Reading a nanobody's interface with a Sel1 repeat protein

The binder covers a largely helical surface of a Sel1 domain repeat-containing protein from Alkalilimnicola ehrlichii, where leucine, alanine and threonine lie among charged side chains. Structures and binding effects here are predictions from modelled interfaces, not measurements.

The target sequence: MRAEAQEGNPDAQYALGYMYFNGQGVEPDLDEAMEWIRRAAEQGHRPALEALTQLAAIGARKPTTAEDRPQEPEDDATGS

The starting binder, a 117-residue nanobody: QVQLQESGGGLVQAGGSLRLSCAASGSISSFNNLGWYRQAPGKQRELVAVIVGSMLIYADSVKGRFTISRDNAKNTVYLQMDSLRPEDTAVYYCNAERILRGIEEYWGQGTQVTVSS

Co-folded model of the target and the binder:
């Protein structure tokens, strides 16, 4: 699988990215997962592009990228 | 329902440039995926360039020649096509995708780009 992905097979690239995303047989590594999925998407691999789109949607919800999450203060006026 | 309308296609000589526009009938700022695909006669539709969040994804065949961009204030996505080749001849489709409860996907009708040698 890794050799096929390194040779440019988009199905193998997507599968390898999925393994890194879920930690299947490797330590989970989101950066490595994203890079393999991106390579597959650049070849028009539809499941890879959809995975990137869904991951971008999660990021757009303002995840705690620098911190786990903002604390909710008792008198927070965020919605007022 | 968002409607997408492409413009800017046409006939151009090899080595020339074209700029495609995709005007949306509503806000594009909420879309997770905005981009361009193309379909040549007898071939399957293929990715050209897509904006995915903050990432720009280009097909290897167009890297360095095509540039995708967006103007949220005008609800428009652009594809600048430079150094055009005859193999770039295709119908170019605008695509937008938004994830809410499921995937909302929208396509334009397409604009023909023909590159003569």
């Amino acid at each position: 699988m890794r050799a096929e992905a390194q040779e440019g097979n988009p199905d193998a690239q997507y599968a390898l990215g999925y393994m890194y995303f879920n930690g299947q047989g490797v330590e989970p590594d989101l950066d490595e997962a994203m890079e393999w999925i991106r390579r597959a998407a650049e070849q028009g691999h539809r499941p890879a592009l959809e995975a990137l789109t869904q991951l971008a949607a999660i990021g757009a919800r303002k995840p705690t990228t620098a911190e786990d999450r903002p604390q909710e203060p008792e008198d927070d006026a965020t919605g007022s | 329902q968002v409607q997408l309308q492409e413009s800017g296609g046409g006939l151009v000589q090899a080595g020339g440039s074209l700029r495609l526009s995709c005007a949306a009938s509503g806000s594009i700022s909420s879309f997770n995926n905005l981009g361009w695909y193309r379909q040549a006669p007898g071939k399957q539709r293929e990715l050209v360039a897509v904006i995915v969040g903050s990432m720009l994804i280009y097909a290897d065949s167009v890297k360095g020649r095509f540039t995708i961009s967006r103007d949220n204030a005008k609800n428009t996505v652009y594809l600048q096509m430079d150094s055009l080749r005859p193999e770039d001849t295709a119908v170019y489709y605008c695509n937008a995708e938004r994830i809410l409860r499921g995937i909302e996907e929208y396509w334009g009708q397409g604009t023909q780009v023909t590159v003569s040698s």

Numbering runs sequentially along each chain, not by an antibody scheme. At the start, CDR1 meets the target's T53 and A57, CDR2 its M34, R38, E42 and L52, and CDR3 the stretch from E50 to A57. The framework reaches target E42 and L49. Every replacement is in the binder, and each round is built on and compared with the best design so far.

1. The binder's N32 rests on target A57, its E97 lies near the like-charged target E50, and its I99 covers target T53, Q54 and A57. Would you expect N32S+E97D+I99Q to destabilise the complex? No, predicted stability stays about the same, and the starting design stands. D97 forms a salt bridge with target R46, but S32 only grazes target T53 and Q99 finds no lasting partner. Better charge pairing may offset lost packing.

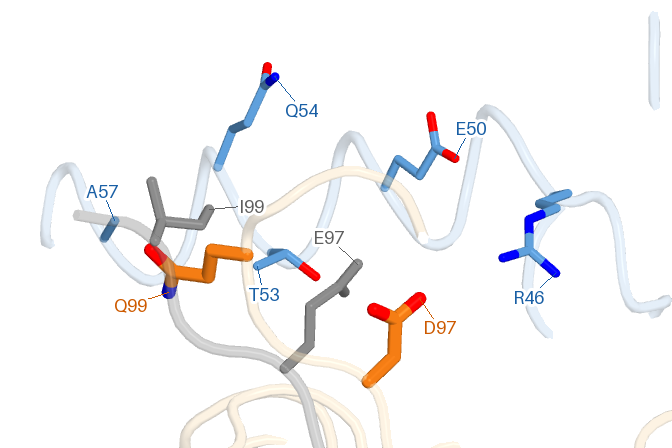
I99Q and E97D beside target R46, E50, T53, Q54 and A57, with old side chains gray, new ones orange and target residues blue. Throughout, dashed lines are the polar contacts of just the one model drawn; the text goes by what most predictions agree on, which may be fewer bonds.

2. In CDR2, V52 packs against target L52 and A59 brushes target E42. Does V52S+A59Q hurt or help binding? It is predicted to hurt, and is set aside. The variant cannot be placed reliably on the target. Serine is probably a poorer partner for leucine than valine is, though A59Q may contribute.

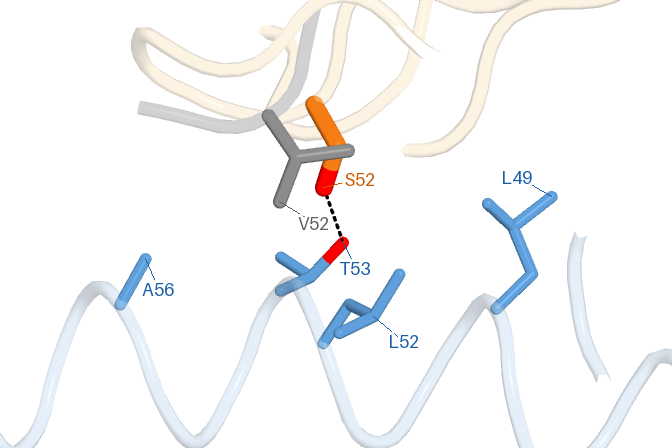
V52S beside target L49, L52, T53 and A56.

3. The binder's L34 and L100 have no lasting target contact, and its E97 sits near target E50. Is binding worse or better with L34M+E97W+L100S? Better, by prediction, and all three carry forward. W97 packs against target T53 and hydrogen-bonds to it, while binder N33 loses its hold there and binder L47 gains target G44. Exchanging a repelling charge for a broad ring plausibly helps, but its share is not isolated from those of the other two replacements, which remain off the interface.

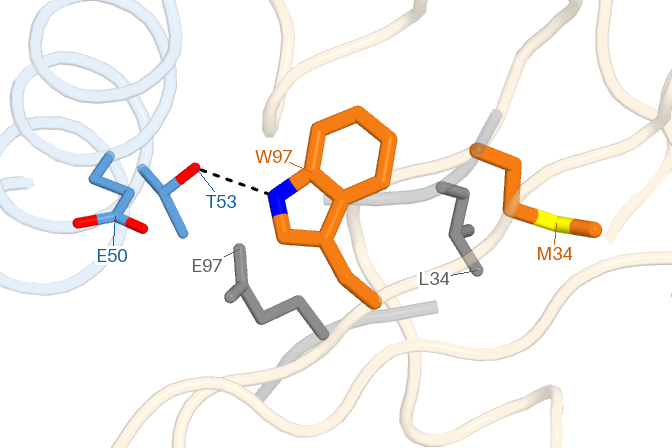
E97W and L34M, with target E50 and T53.

4. The binder's N33 now only brushes target T53, which W97 packs against and hydrogen-bonds to. True or false: with N33R+W97R, the binder no longer binds as well as the best design so far? True, predicted binding is far worse, and the pair is dropped. No dependable pose emerges. Two long, positive side chains may suit a small, uncharged threonine poorly.

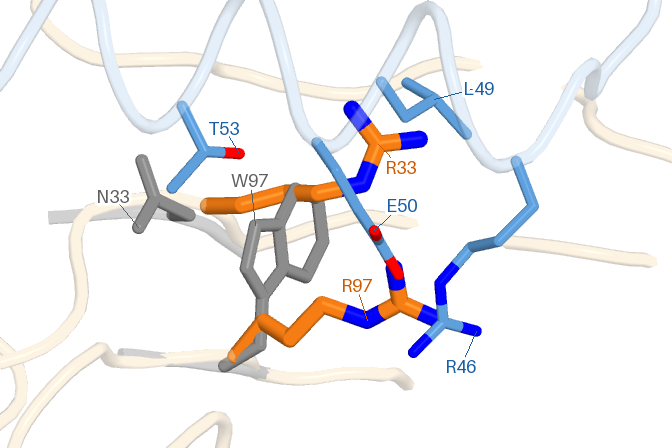
W97R and N33R laid onto the earlier design's pose, beside target R46, L49, E50 and T53.

5. The binder's N33 and G53 lightly touch target T53 and A56, respectively. Would you expect N33G+G53Y to destabilise the complex? Yes, it is likely destabilised, so neither is kept. The variant's placement is uncertain. Glycine may loosen CDR1, or tyrosine may be too bulky where there was no side chain.

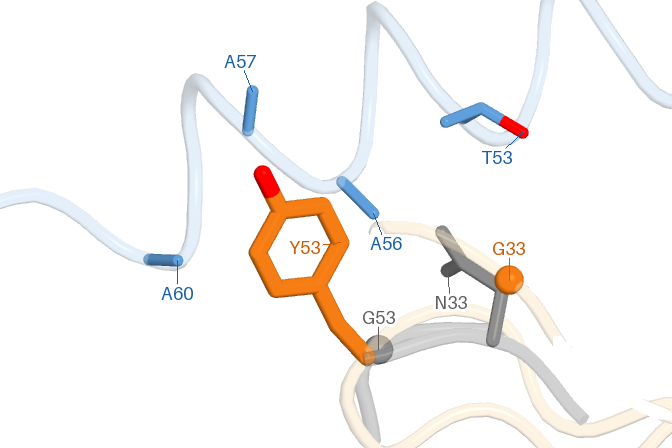
G53Y and N33G near target T53, A56, A57 and A60.

6. The binder's G53 grazes target A56, and its M55 lies against target R38 and L52. Can you say whether G53Q+M55S hurts or helps? It hurts predicted binding greatly and is discarded. With no reliable pose, the cause is an inference: serine lacks methionine's nonpolar reach, and glutamine may crowd the glycine's place.

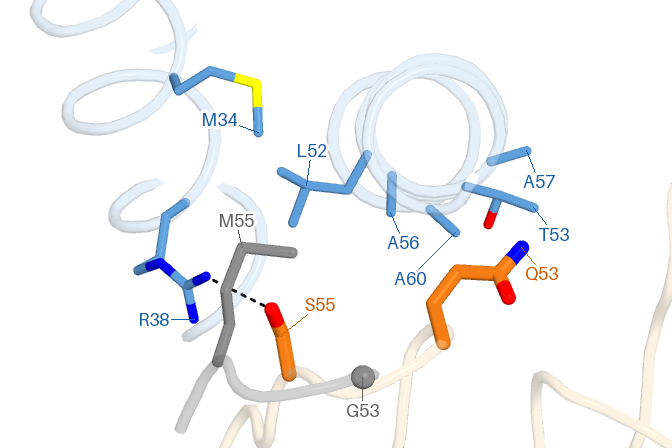
M55S and G53Q among target M34, R38, L52, T53, A56 and A57.

7. In CDR3, I99 packs on target T53 and Q54, and E105 forms a salt bridge with target R46. Is binding worse or better with I99L+E105D? Neither; the prediction is about unchanged, and the best design so far stays. D105 keeps the bridge and L99 keeps target Q54, although L99 loses target T53 and binder L47 loses target L49. Preserving charge and nonpolar character seems sufficient here.

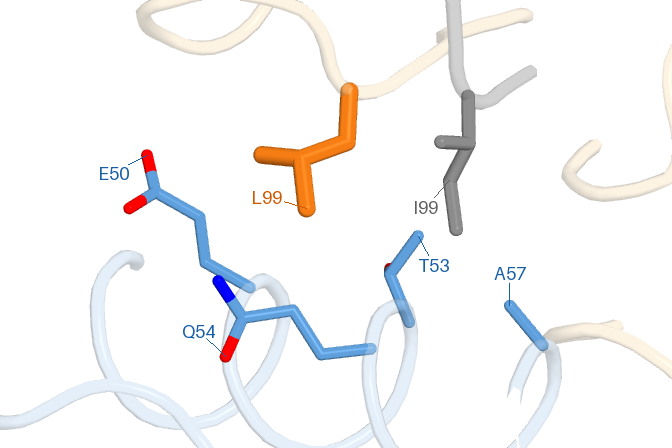
I99L beside target E50, T53, Q54 and A57.

8. The binder's Y58 just reaches target E42, and its R101 has no settled contact. True or false: Y58K+R101D leaves the binder binding less well? False, it is predicted to bind better, and both carry forward. K58 still only skims target E42 and D101 has no steady partner, so the contacts do not explain the gain.

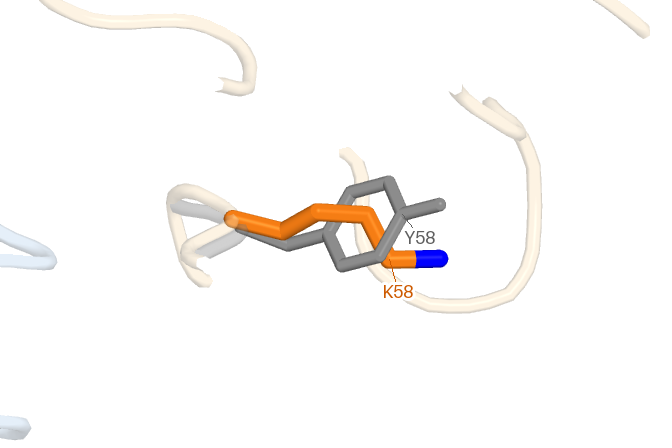
Y58K, with no target residue close enough to be drawn.

9. The binder's N33 and V50 graze target T53 and L49, respectively, while its E105 pairs with target R46. Would you expect N33T+V50M+E105K to destabilise the complex? Yes, likely by a large margin, and the set is dropped. No trustworthy pose results. Lysine would turn attraction to the arginine into repulsion, though the other replacements may also matter.

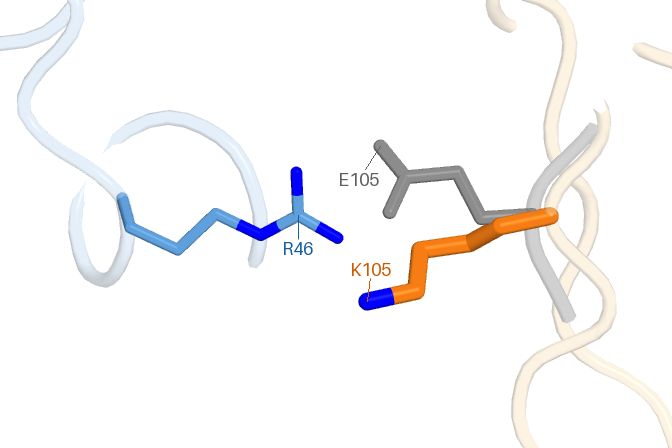
E105K laid onto the earlier design's pose, beside target R46.

10. The binder's M34 has no steady target contact, and its K58 skims target E42. Does M34L+K58Y, which restores both starting residues, hurt or help? It helps predicted binding, and both are kept. Their own contacts are unchanged, but binder N32 now packs on target A57, perhaps through a small shift of CDR1. The earlier gains evidently do not depend on retaining binder M34 or K58.

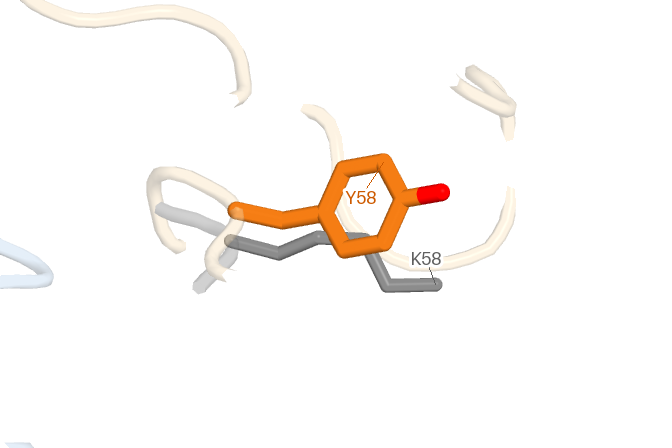
K58Y, with no target residue near enough to appear.

11. The binder's I103 packs against target E50, and its E105 bridges to target R46. Is binding worse or better with I103L+E105D? Far worse, by prediction, so neither stays. Both contacts survive, and L103 adds a backbone hydrogen bond to target R46. However, binder N32 and I99 lose target A57, and binder N33 stops packing on target T53. A local gain may come at the cost of the fit further along the helix.

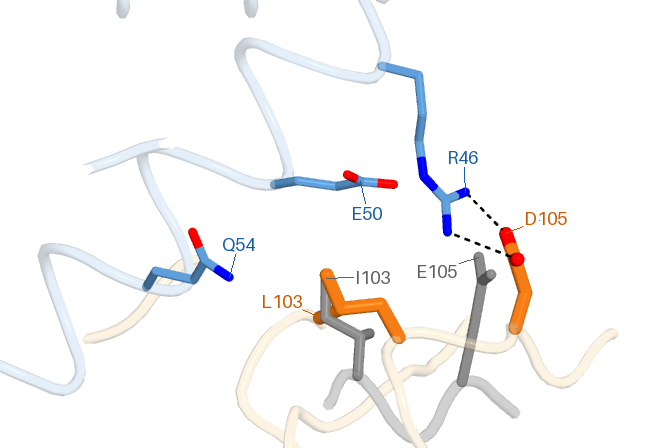
I103L and E105D beside target R46, E50 and Q54.

12. In the best design so far, N33 again packs on and hydrogen-bonds to target T53, and E105 pairs with target R46. True or false: N33A+E105D weakens binding? True, the predicted loss is large, and the pair is discarded. Neither new residue holds a contact, and binder N32 and I99 leave target A57, although binder I57 gains target R38 and L52. Alanine cannot supply asparagine's side-chain hydrogen bond, which may help seat the binder.

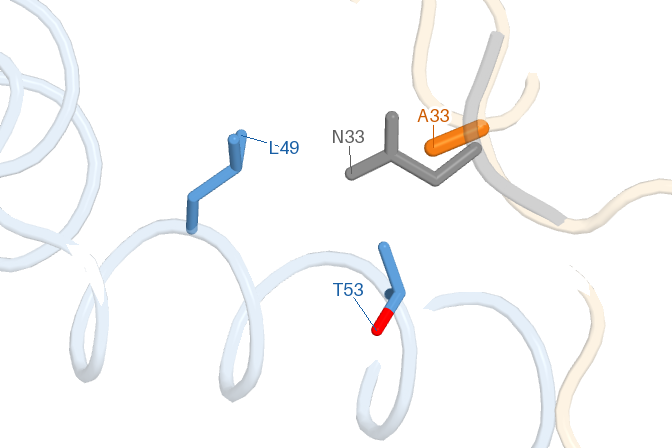
N33A beside target L49 and T53.

13. The binder's S54 has no lasting partner, while its E105 bridges to target R46. Would you expect S54E+E105D to destabilise the complex? Yes, it is likely less stable, and neither is kept. D105 retains the bridge and E54 makes no steady contact, leaving the decline unexplained by contacts.

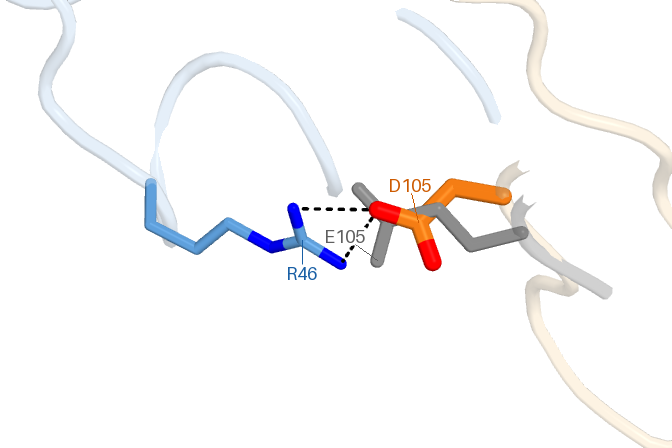
E105D beside target R46.

14. The binder's N33 holds target T53, its S54 has no steady partner, and its W97 now spreads across target R46, L49, E50 and T53. Can you say whether N33G+S54E+W97R hurts or helps? It is expected to hurt badly, and is set aside. The variant has no reliable placement. Giving up both the asparagine's amide and the tryptophan's ring plausibly strips the centre of the interface.

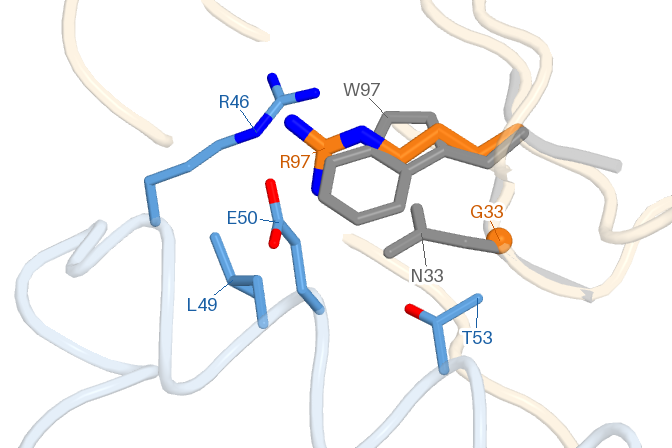
W97R and N33G laid onto the earlier design's pose, beside target R46, L49, E50 and T53.

15. The binder's L56 makes a backbone hydrogen bond to target R38, its Y58 brushes target E42, and its W97 covers target R46, L49, E50 and T53. Is binding worse or better with L56Y+Y58W+W97F? Much worse, in the model, so none carries forward. Y56 and W58 keep the old contacts, but F97 misses target L49 and binder I99 loses target A57. The smaller ring may fill this site less well, though the added bulk in CDR2 could share the blame.

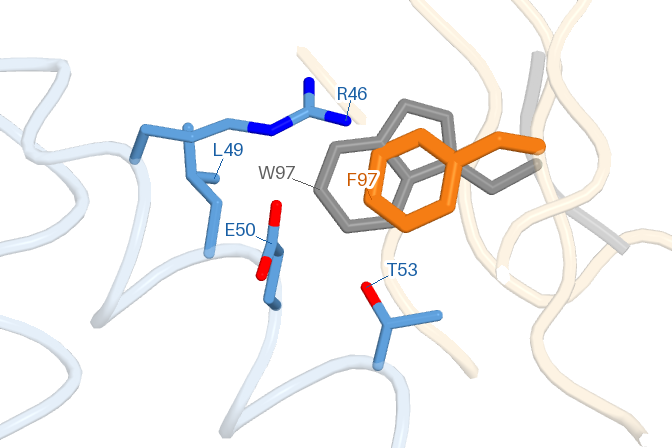
W97F beside target R46, L49, E50 and T53.

16. The binder's N33 hydrogen-bonds to target T53, its M55 packs on target R38, and its I57 on target A41 and E42. True or false: with N33L+M55E+I57V, the binder binds less well? True, predicted binding falls sharply, and the set is dropped. E55 forms a salt bridge with target R38 and V57 keeps its partners, but L33 only grazes target L49 and T53. The new bridge apparently cannot make up for the lost hydrogen bond and packing.

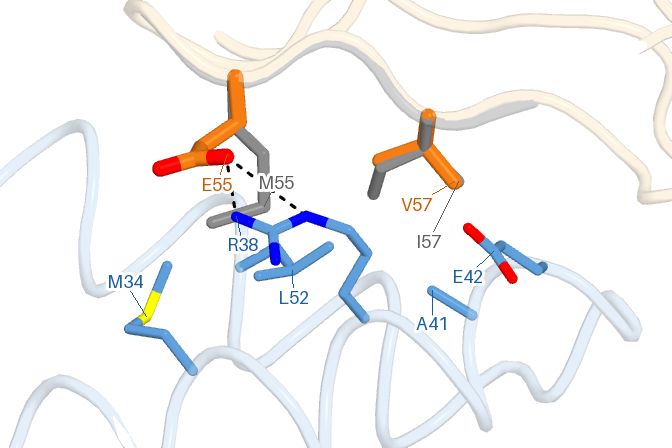
I57V and M55E, with the old binder laid onto the new pose, near target M34, R38, A41, E42 and L52.

17. The binder's N33 holds target T53, its I99 covers target T53, Q54 and A57, and its E105 pairs with target R46. Would you expect N33Y+I99L+E105M to destabilise the complex? Yes, probably severely, and none is retained. No convincing pose is found. Since I99L was tolerated in round 7, tyrosine's bulk and the loss of the acid at 105 are likelier causes.

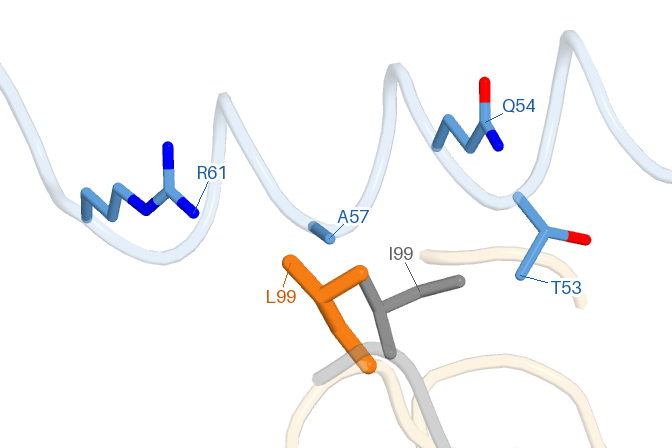
I99L laid onto the earlier design's pose, near target T53, Q54, A57 and R61.

18. The binder's L56 bonds through its backbone to target R38, its I57 lies on target A41 and E42, and its I99 on target T53, Q54 and A57. Does L56F+I57F+I99P hurt or help? It hurts predicted binding greatly and is not kept. The variant's position is uncertain. Two rings may crowd CDR2, and proline may bend CDR3 away from the helix.

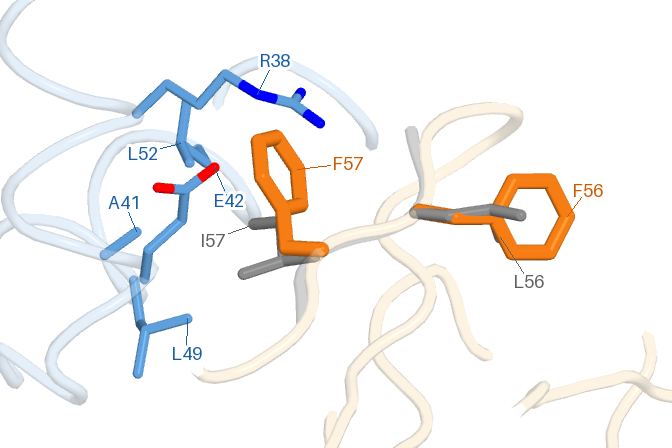
I57F and L56F laid onto the earlier design's pose, near target R38, A41, E42, L49 and L52.

The overall best is the design from round 10, which differs from the start by E97W+L100S+R101D. Its predicted binding is far better than the start's, and its modelled interface is of moderate confidence.

Its sequence: QVQLQESGGGLVQAGGSLRLSCAASGSISSFNNLGWYRQAPGKQRELVAVIVGSMLIYADSVKGRFTISRDNAKNTVYLQMDSLRPEDTAVYYCNAWRISDGIEEYWGQGTQVTVSS

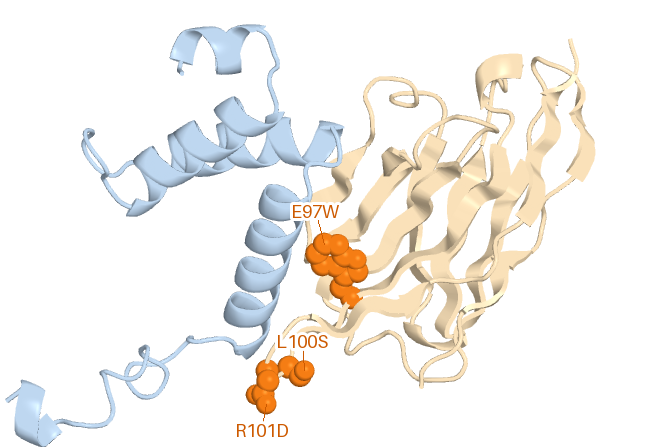
The whole final complex, with the target pale blue, the binder pale orange and side chains that differ from the start as orange spheres.

What does this target want from a binder? The predictions favor a broad aromatic side chain at binder position 97, with tryptophan spanning target R46, L49, E50 and T53. Beside it they favor N33, small and able to hydrogen-bond to target T53. Every variant replacing N33 fares worse, though each carries other changes too. Binder N32, I99 and I103 extend the packing over target A57, Q54 and E50. S100 and D101 accompany the gains without steady contacts, so their roles remain unclear.

Around this centre, the predictions favor nonpolar side chains at binder L47, V52, M55 and I57, covering target L49, L52, R38 and A41, along with the backbone bond from binder L56 to target R38. They also favor complementary charges, with binder K63 facing target E42 and an acid at 105 facing target R46. Glutamate is the safer acid, as variants with aspartate at best break even.

The changes to avoid, as far as these combined replacements show, are a positive charge at binder 97 or 105, serine in place of CDR2's nonpolar contacts, and extra bulk at 53 or 56 to 58. A new salt bridge or hydrogen bond does not ensure better predicted binding when the fit around target T53 and A57 is lost.